Substitutions in an antibody Fv against uroporphyrin-III C-methyltransferase

The target, uroporphyrin-III C-methyltransferase: MIQVKRIYDSVTEDDGYRVLIDRLWPRGFSKEDAKVDLWMKEIAPSTELRKWFHHDPDKWMEFQQRYKDELVNKKELIDQLLKLEKEKKVITLLFSAKDREKNQAMVLIEVLRDKV

The starting Fv: VH: QVQLVQSGAEVKKPGASVKVSCKASGYTFTDNDIHWVRQAPGQGLEWMGYIDPDDGYTNYHQNFKDRVTMTRDTSISTAYMELSRLRSDDTAVYYCARTEDDDEESRPFDPWGQGTTVTVSS VL: DIVMSQSPSSLSASVGDRVTITCKSSQSLSNDDDDDNLLAWYQQKPGKSPKLLIYWANKRASGVPDRFSGSGSGTDFTLTISSLQPEDFATYYCQQFFEGFTFGQGTKLEIK

Predicted complex (target, then binder):
């Protein structure tokens, strides 16, 4: 099972293995408090793409395509996530963005689910 | 001009609580986090935590989690920090400060409030 | 918490001097994919609130004079004042904002 959760939401046992997919560490968290099992910052959008998008709703459609294009070159990281899901049963992709619908985690989970 | 204006000095007895206010002007209050930092006499700066005024989310340093409460009132662009069960070593100047950042870019504190002196004495 | 250590704790200098203050973190403040180091420098005069001087290790905040510069990366950072002015006598703090927020203990710069 692969699920998505904002890192600022309460930690639960249902989260399973917690993977942070942001390039930047979430503000105000120590590593002890964040309960992040893996920080896979390399799978996050490139710095250029992240800054260009800046959570602008008008750019959402183009962001999705550009991020999917970047993920084509990140097969090893995608395979690692699929392996972790198999080993851990449940993995939770953590993101910090306030927009719960238009963020990189929603693109990544779509890509992972298409790898049936 | 972006400005943070804090409430006046407070004198408290051990075991009491203090609530310091921080009124923001010159920007959209809900766009940026408000942090609280204290400084004991002759000492350095100690980060206490922050509040996100948009949704009221708070994050407290472990040393203060049991005694601090941060709140806001968006209708008057004001953040609050309440420290309970005061001790003499809580005597300090308490500052509020803003981070001018978005979710994808971390920035330090700018501006700071003028500070609020809290004296805890028996 | 990331520990921030400043050196020296205090410093005496004259107007016109070149001054350096160092700050060391217990772990890297560099984001591997960005050139940015998440470190700031603040100036605090007696009875006043801190004022931001430098962010991302080497960027001057708006209105900060050219004589202030920041350098360093990873764990080792330096604030430099190229020609000390009378208004520069203050206490200086570094701060990390990579994981949580912690400050150095401060460096007091005094008139010699």
């Amino acid at each position: 099972m692969i699920q998505v959760k904002r890192i600022y939401d309460s930690v639960t046992e249902d989260d399973g293995y917690r993977v942070l997919i942001d390039r930047l560490w979430p503000r105000g968290f120590s590593k002890e408090d964040a309960k992040v099992d893996l920080w896979m910052k390399e799978i996050a959008p490139s710095t250029e793409l992240r800054k260009w998008f800046h959570h602008d709703p008008d750019k959402w459609m183009e962001f999705q395509q550009r991020y999917k294009d970047e993920l084509v070159n990140k097969k090893e990281l995608i395979d690692q996530l699929l392996k972790l899901e198999k080993e851990k049963k449940v993995i939770t992709l953590l993101f910090s963005a306030k927009d719960r619908e238009k963020n990189q985690a929603m693109v990544l989970i779509e890509v992972l689910r298409d790898k049936v | 001009q972006v400005q943070l204006v804090q409430s006046g000095a407070e004198v408290k007895k051990p075991g009491a609580s203090v609530k310091v206010s921080c009124k923001a002007s010159g920007y959209t209050f809900t766009d940026n986090d408000i942090h609280w930092v204290r400084q004991a006499p002759g000492q350095g700066l100690e980060w206490m935590g922050y509040i996100d005024p948009d949704d009221g989310y708070t994050n407290y340093h472990q040393n203060f989690k049991d005694r601090v409460t941060m709140t806001r009132d968006t209708s008057i662009s004001t953040a609050y920090m309440e420290l309970s069960r005061l001790r003499s070593d809580d005597t300090a100047v308490y500052y509020c400060a803003r981070t001018e950042d978005d979710d994808e870019e971390s920035r330090p504190f700018d501006p700071w409030g003028q500070g609020t002196t809290v004296t805890v004495s028996s | 918490d990331i520990v921030m250590s400043q050196s020296p704790s205090s410093l005496s200098a004259s107007v016109g001097d070149r001054v350096t203050i160092t700050c060391k973190s217990s772990q890297s403040l560099s984001n591997d994919d960005d050139d940015d180091n998440l470190l700031a420098w603040y100036q605090q005069k007696p009875g006043k609130s801190p004022k931001l001087l430098i962010y991302w290790a080497n960027k001057r905040a708006s209105g900060v004079p050219d004589r202030f510069s920041g350098s360093g990366s990873g764990t080792d950072f330096t604030l430099t004042i190229s020609s000390l002015q009378p208004e520069d006598f203050a206490t200086y703090y570094c701060q990390q904002f990579f994981e949580g927020f912690t400050f150095g203990q401060g460096t007091k710069l005094e008139i010699k």

Numbering runs sequentially along each chain. Antibody residues carry VH or VL, and residues without a prefix are the target's. All structures and binding effects here come from computation, not experiment.

The site is mostly loops, rich in basic and aromatic side chains. In the starting model, VH D33, VH D52 and VH D54 pair with R27 or K98, the VH CDR3 reaches R50, H54 and H55, and the VL CDR3 lies against W25, G28, F29 and W39. Each step modifies the working design, the best so far, and only improvements carry forward.

The first step, VH D102T, likely has little effect on binding, according to the model. The aspartate's hydrogen bond to H54 goes, and threonine finds no lasting partner. VH D103 picks up a hydrogen bond to H55, which may compensate.

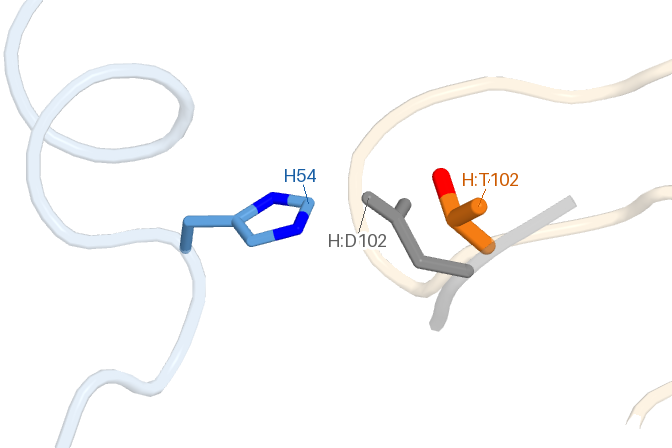
VH D102T beside H54, with the old side chain gray, the new one orange and the target blue. Only one of the repeated predictions is pictured each time, with dashes for its possible hydrogen bonds; only those that persist from model to model count as bonds in the text.

Against the working design, VH Y50G lowers predicted affinity. This CDR2 tyrosine rests on R27 and hydrogen-bonds to its backbone. Glycine has no side chain for either job, and the model can no longer place the Fv reliably.

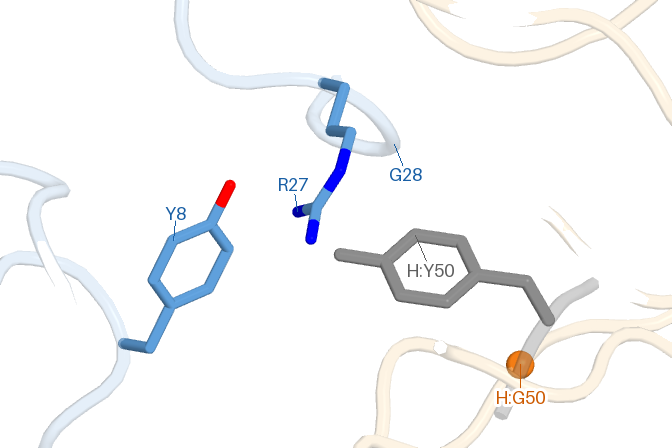
VH Y50G with Y8, R27 and G28.

For VL G100F, the forecast is poorer binding. This CDR3 glycine makes a main-chain hydrogen bond with F29, a close approach that a phenyl ring could obstruct. That remains an inference, since the variant's binding geometry is uncertain.

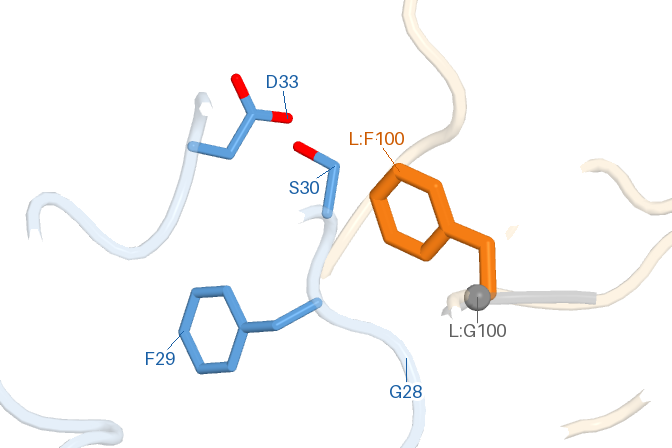
VL G100F with the target's G28, F29, S30 and D33.

The model suggests that VH E105R diminishes binding. The CDR3 glutamate only grazes L24 and R50, yet arginine leaves no convincing complex. Positive charge so near R50 may be the trouble.

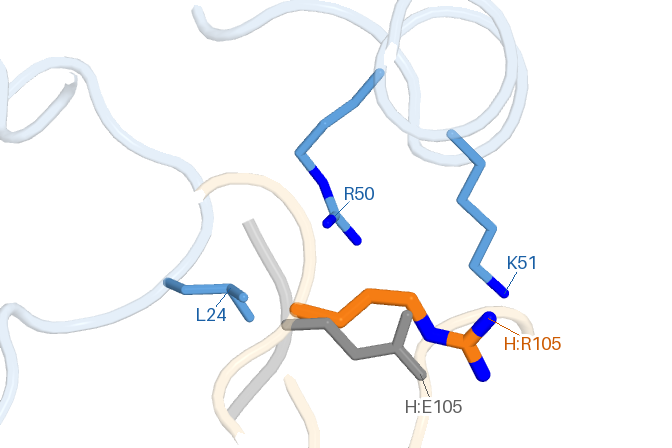
VH E105R with L24, R50 and K51.

VL F101W takes computed affinity below that of the working design. The phenylalanine lies against G28, where the missing side chain lets a ring approach the backbone. The larger indole may not fit, though the resulting structure is too uncertain to tell.

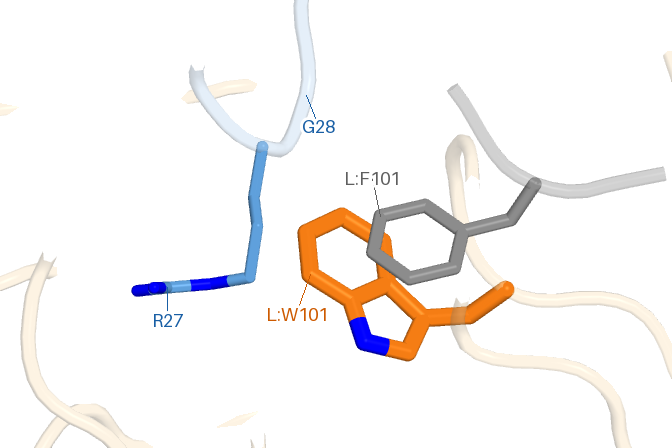
VL F101W with R27 and G28.

The prediction for VH Y57H/VL D33S is essentially unchanged binding. Histidine keeps the tyrosine's contact with Y8. Serine gives up a salt bridge to R23, but neighboring VL D32 takes it over, suggesting that this acidic CDR1 has charge to spare. The starting Fv remains the working design.

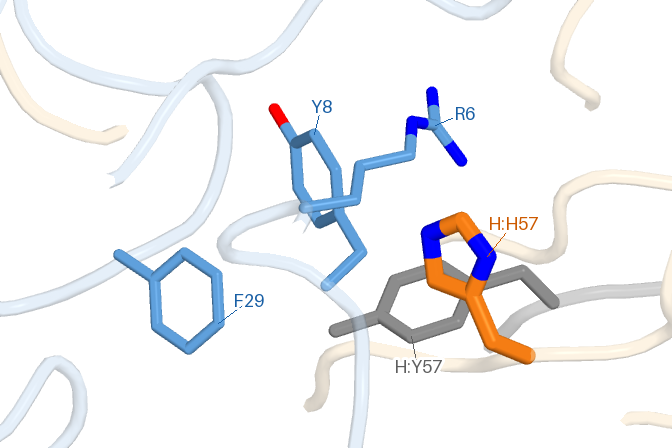
VH Y57H with R6, Y8 and F29.

By the model's account, VH Y57M/VH E104D likely enhances binding, and both substitutions are kept. Methionine offers the Y8 ring a flexible, nonpolar partner in place of tyrosine. The shorter acid retains hydrogen bonds with R50 and H55 and adds one to H54, though here it lacks the R50 salt bridge. This step alone cannot apportion the credit.

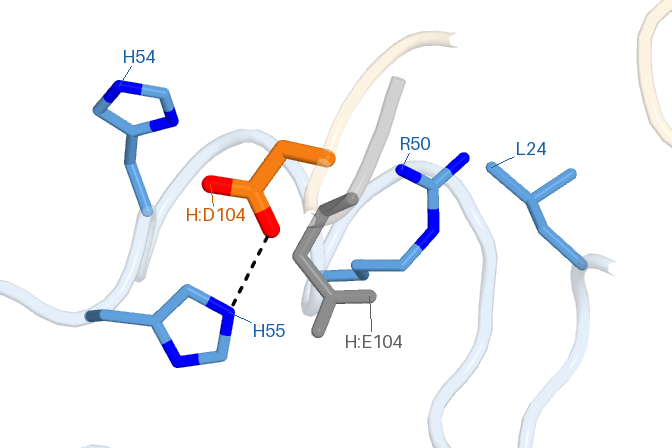
VH E104D with L24, R50, H54 and H55.

Relative to that new working design, VL E99M raises predicted affinity and is kept. By now the glutamate has a salt bridge and a hydrogen bond to K31. Methionine gives up both, stays against W25 and K31, and reaches W39. Covering the tryptophans with a nonpolar chain is probably worth more than the charge pair.

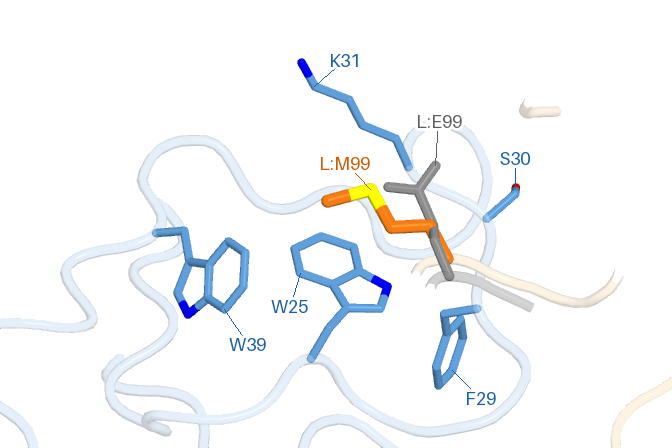
VL E99M with W25, F29, S30, K31 and W39.

For VL F101Y, the computed result is improved binding, so it too carries forward. The ring still sits on G28, and the hydroxyl has no evident target partner, so local contacts do not explain the gain. Elsewhere, VH D52 regains its salt bridge to R27 and the VL D1 backbone bonds to E32.

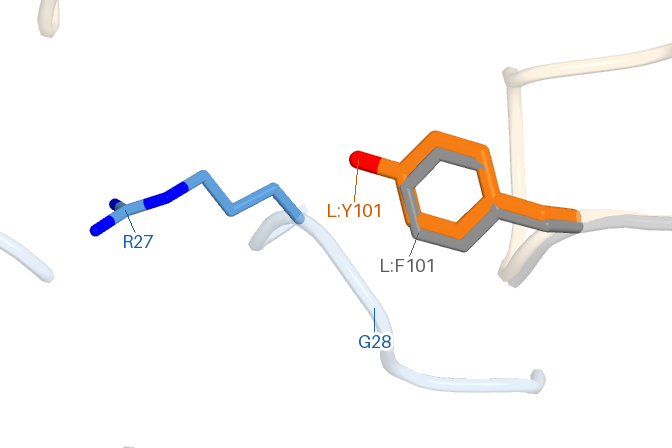
VL F101Y with R27 and G28.

VL F98M likely weakens binding, the model says. Phenylalanine nestles against W25 and W39, whereas methionine only brushes them. The side chain that suits the next position apparently cannot replace a broad, rigid ring here.

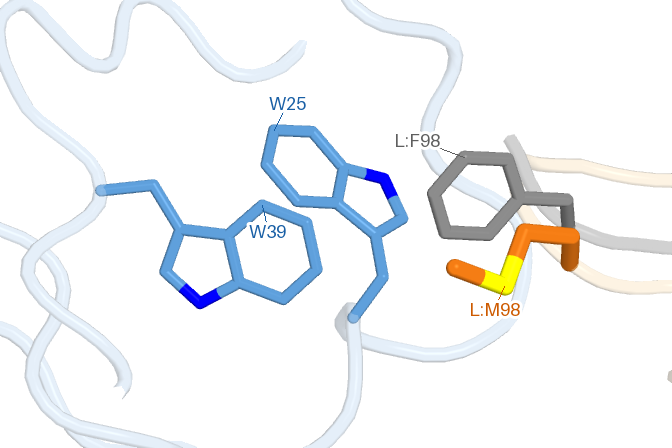
VL F98M with W25 and W39.

The reversion VH D104E leaves predicted affinity near that of the working design, so aspartate stays. Glutamate trades the aspartate's current contacts with R50, K51 and H54 for contacts with H55. Either acid seems to serve, hinting that VH Y57M mattered more in the earlier pair, although the background has since changed.

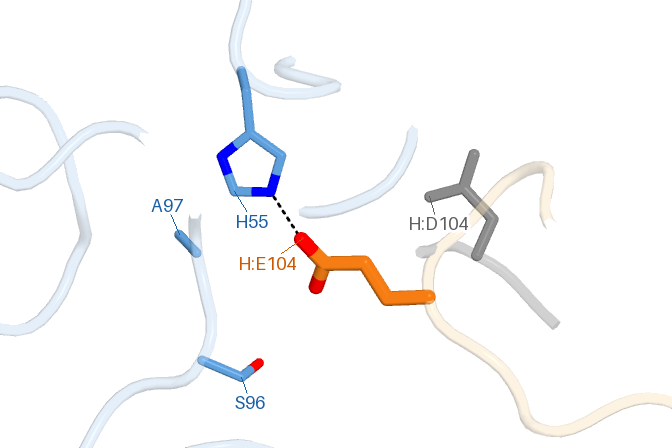
VH D104E with H55, S96 and A97, the previous Fv superposed on the new pose.

With VH D52R, the expectation is poorer binding. The aspartate bridges R27 and K98, while arginine puts positive charge beside R6 and R27. VH D101 takes over the salt bridges, but VH W47, VH Y50 and VH N59 lose contacts with R27 or G28. Repulsion plausibly loosens this whole patch.

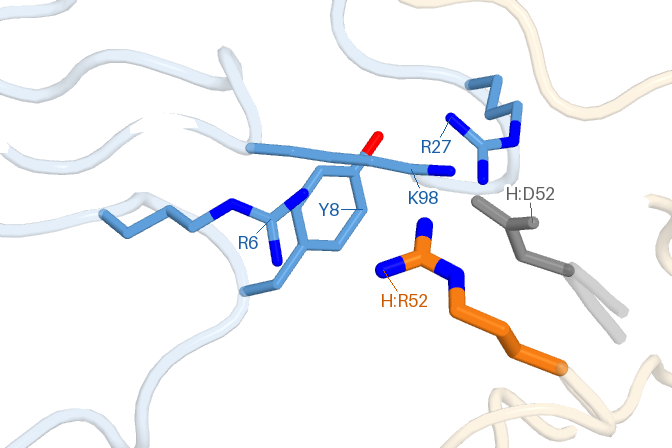
VH D52R with R6, Y8, R27 and K98.

The model indicates that VL F98S diminishes binding. Small, polar serine loses W39 and scarcely reaches W25. Together with the methionine result, this argues for an aromatic ring against the tryptophans.

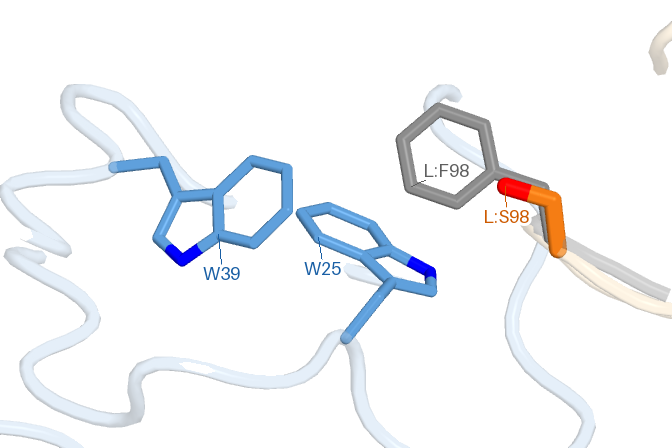
VL F98S with W25 and W39.

VH S106K lifts predicted affinity above that of the working design and is adopted. The CDR3 serine has no consistent partner, but lysine hydrogen-bonds to the W25 backbone. Its reach probably explains the benefit, and a positive charge seems acceptable in this basic site when it has an acceptor to meet.

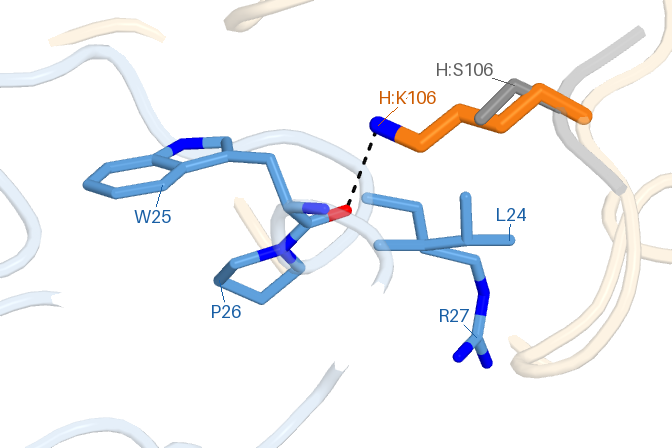
VH S106K with L24, W25, P26 and R27.

For VH D33R, modelled binding comes out about the same, and aspartate stays. This CDR1 arginine loses the R27 salt bridge and sits near the like charges of R6 and R27, but still leans on R27 and adds a hydrogen bond to Y8. That bond, and a new salt bridge from VH D101 to R27, may offset the cost.

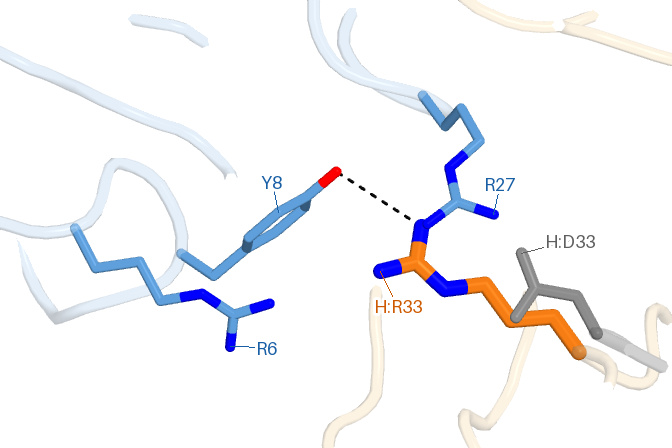
VH D33R with R6, Y8 and R27.

According to the model, VH T99S likely enhances binding, and it joins the working design. Neither residue holds a contact with the target, so the effect looks indirect. Removing a methyl group at the base of CDR3 may let the loop settle differently: VH D103 now lies against R27 and hydrogen-bonds to its backbone and to Y8, while VH D104 releases H54.

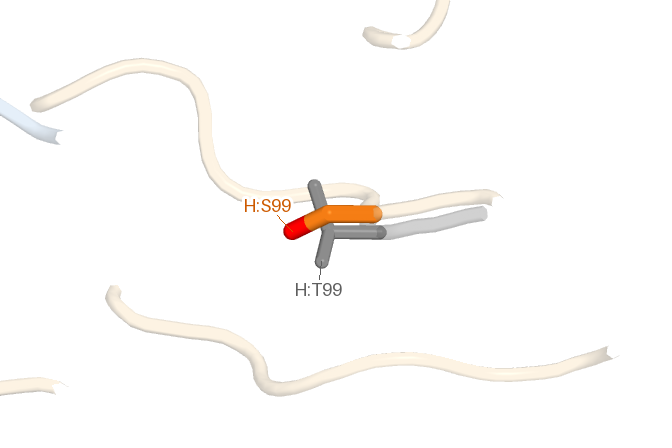
VH T99S, with no target residue close enough to draw.

Compared with the working design, VH D101L lowers predicted affinity sharply. Leucine still touches R27, but the main-chain hydrogen bond from this position disappears, along with the newly gained VH D103 contacts. The aspartate probably supports the loop's arrangement around R27 in a way a hydrophobic residue cannot.

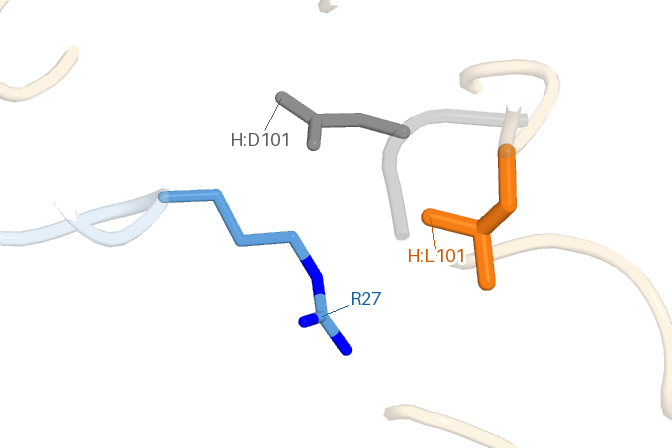
VH D101L with R27.

The best design combines VH Y57M/T99S/E104D/S106K with VL E99M/F101Y. It is predicted to bind far better than the starting Fv, and its interface is modelled with confidence.

Its sequence: VH: QVQLVQSGAEVKKPGASVKVSCKASGYTFTDNDIHWVRQAPGQGLEWMGYIDPDDGMTNYHQNFKDRVTMTRDTSISTAYMELSRLRSDDTAVYYCARSEDDDDEKRPFDPWGQGTTVTVSS VL: DIVMSQSPSSLSASVGDRVTITCKSSQSLSNDDDDDNLLAWYQQKPGKSPKLLIYWANKRASGVPDRFSGSGSGTDFTLTISSLQPEDFATYYCQQFFMGYTFGQGTKLEIK

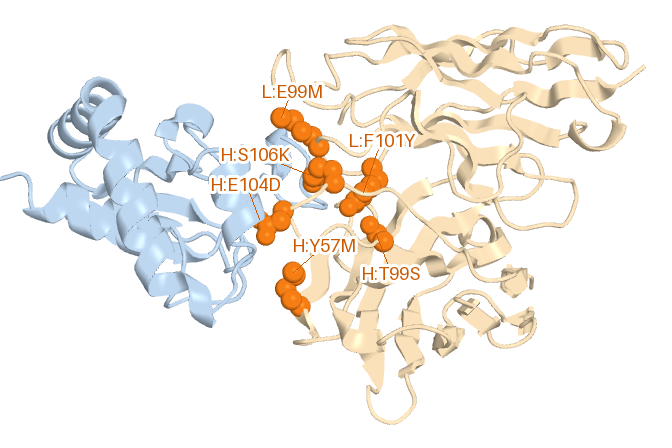
The final complex, with the target pale blue, the Fv pale orange and the substituted side chains as orange spheres.

The predictions favor a binder that grips the W25 to F29 loop by both backbone and side chains. Around R27 and K98, that means tyrosine at VH 50 and aspartates at VH 52 and VH 101, supported by VH D103 and a small serine at VH 99. W25 and W39 call for nonpolar cover, with phenylalanine at VL 98 and methionine at VL 99, while lysine at VH 106 reaches the W25 backbone. Beside G28 and F29, the preference is for glycine at VL 100 and tyrosine at VL 101. Methionine at VH 57 is compatible with Y8, and either acid serves at VH 104.

The models disfavor bulk at VL 100, tryptophan at VL 101, loss of the rings at VH 50 or VL 98, leucine at VH 101, and arginine at VH 52 or VH 105. Charge is best judged position by position, since this basic site is predicted to tolerate arginine at VH 33 and to reward a lysine that finds a backbone partner.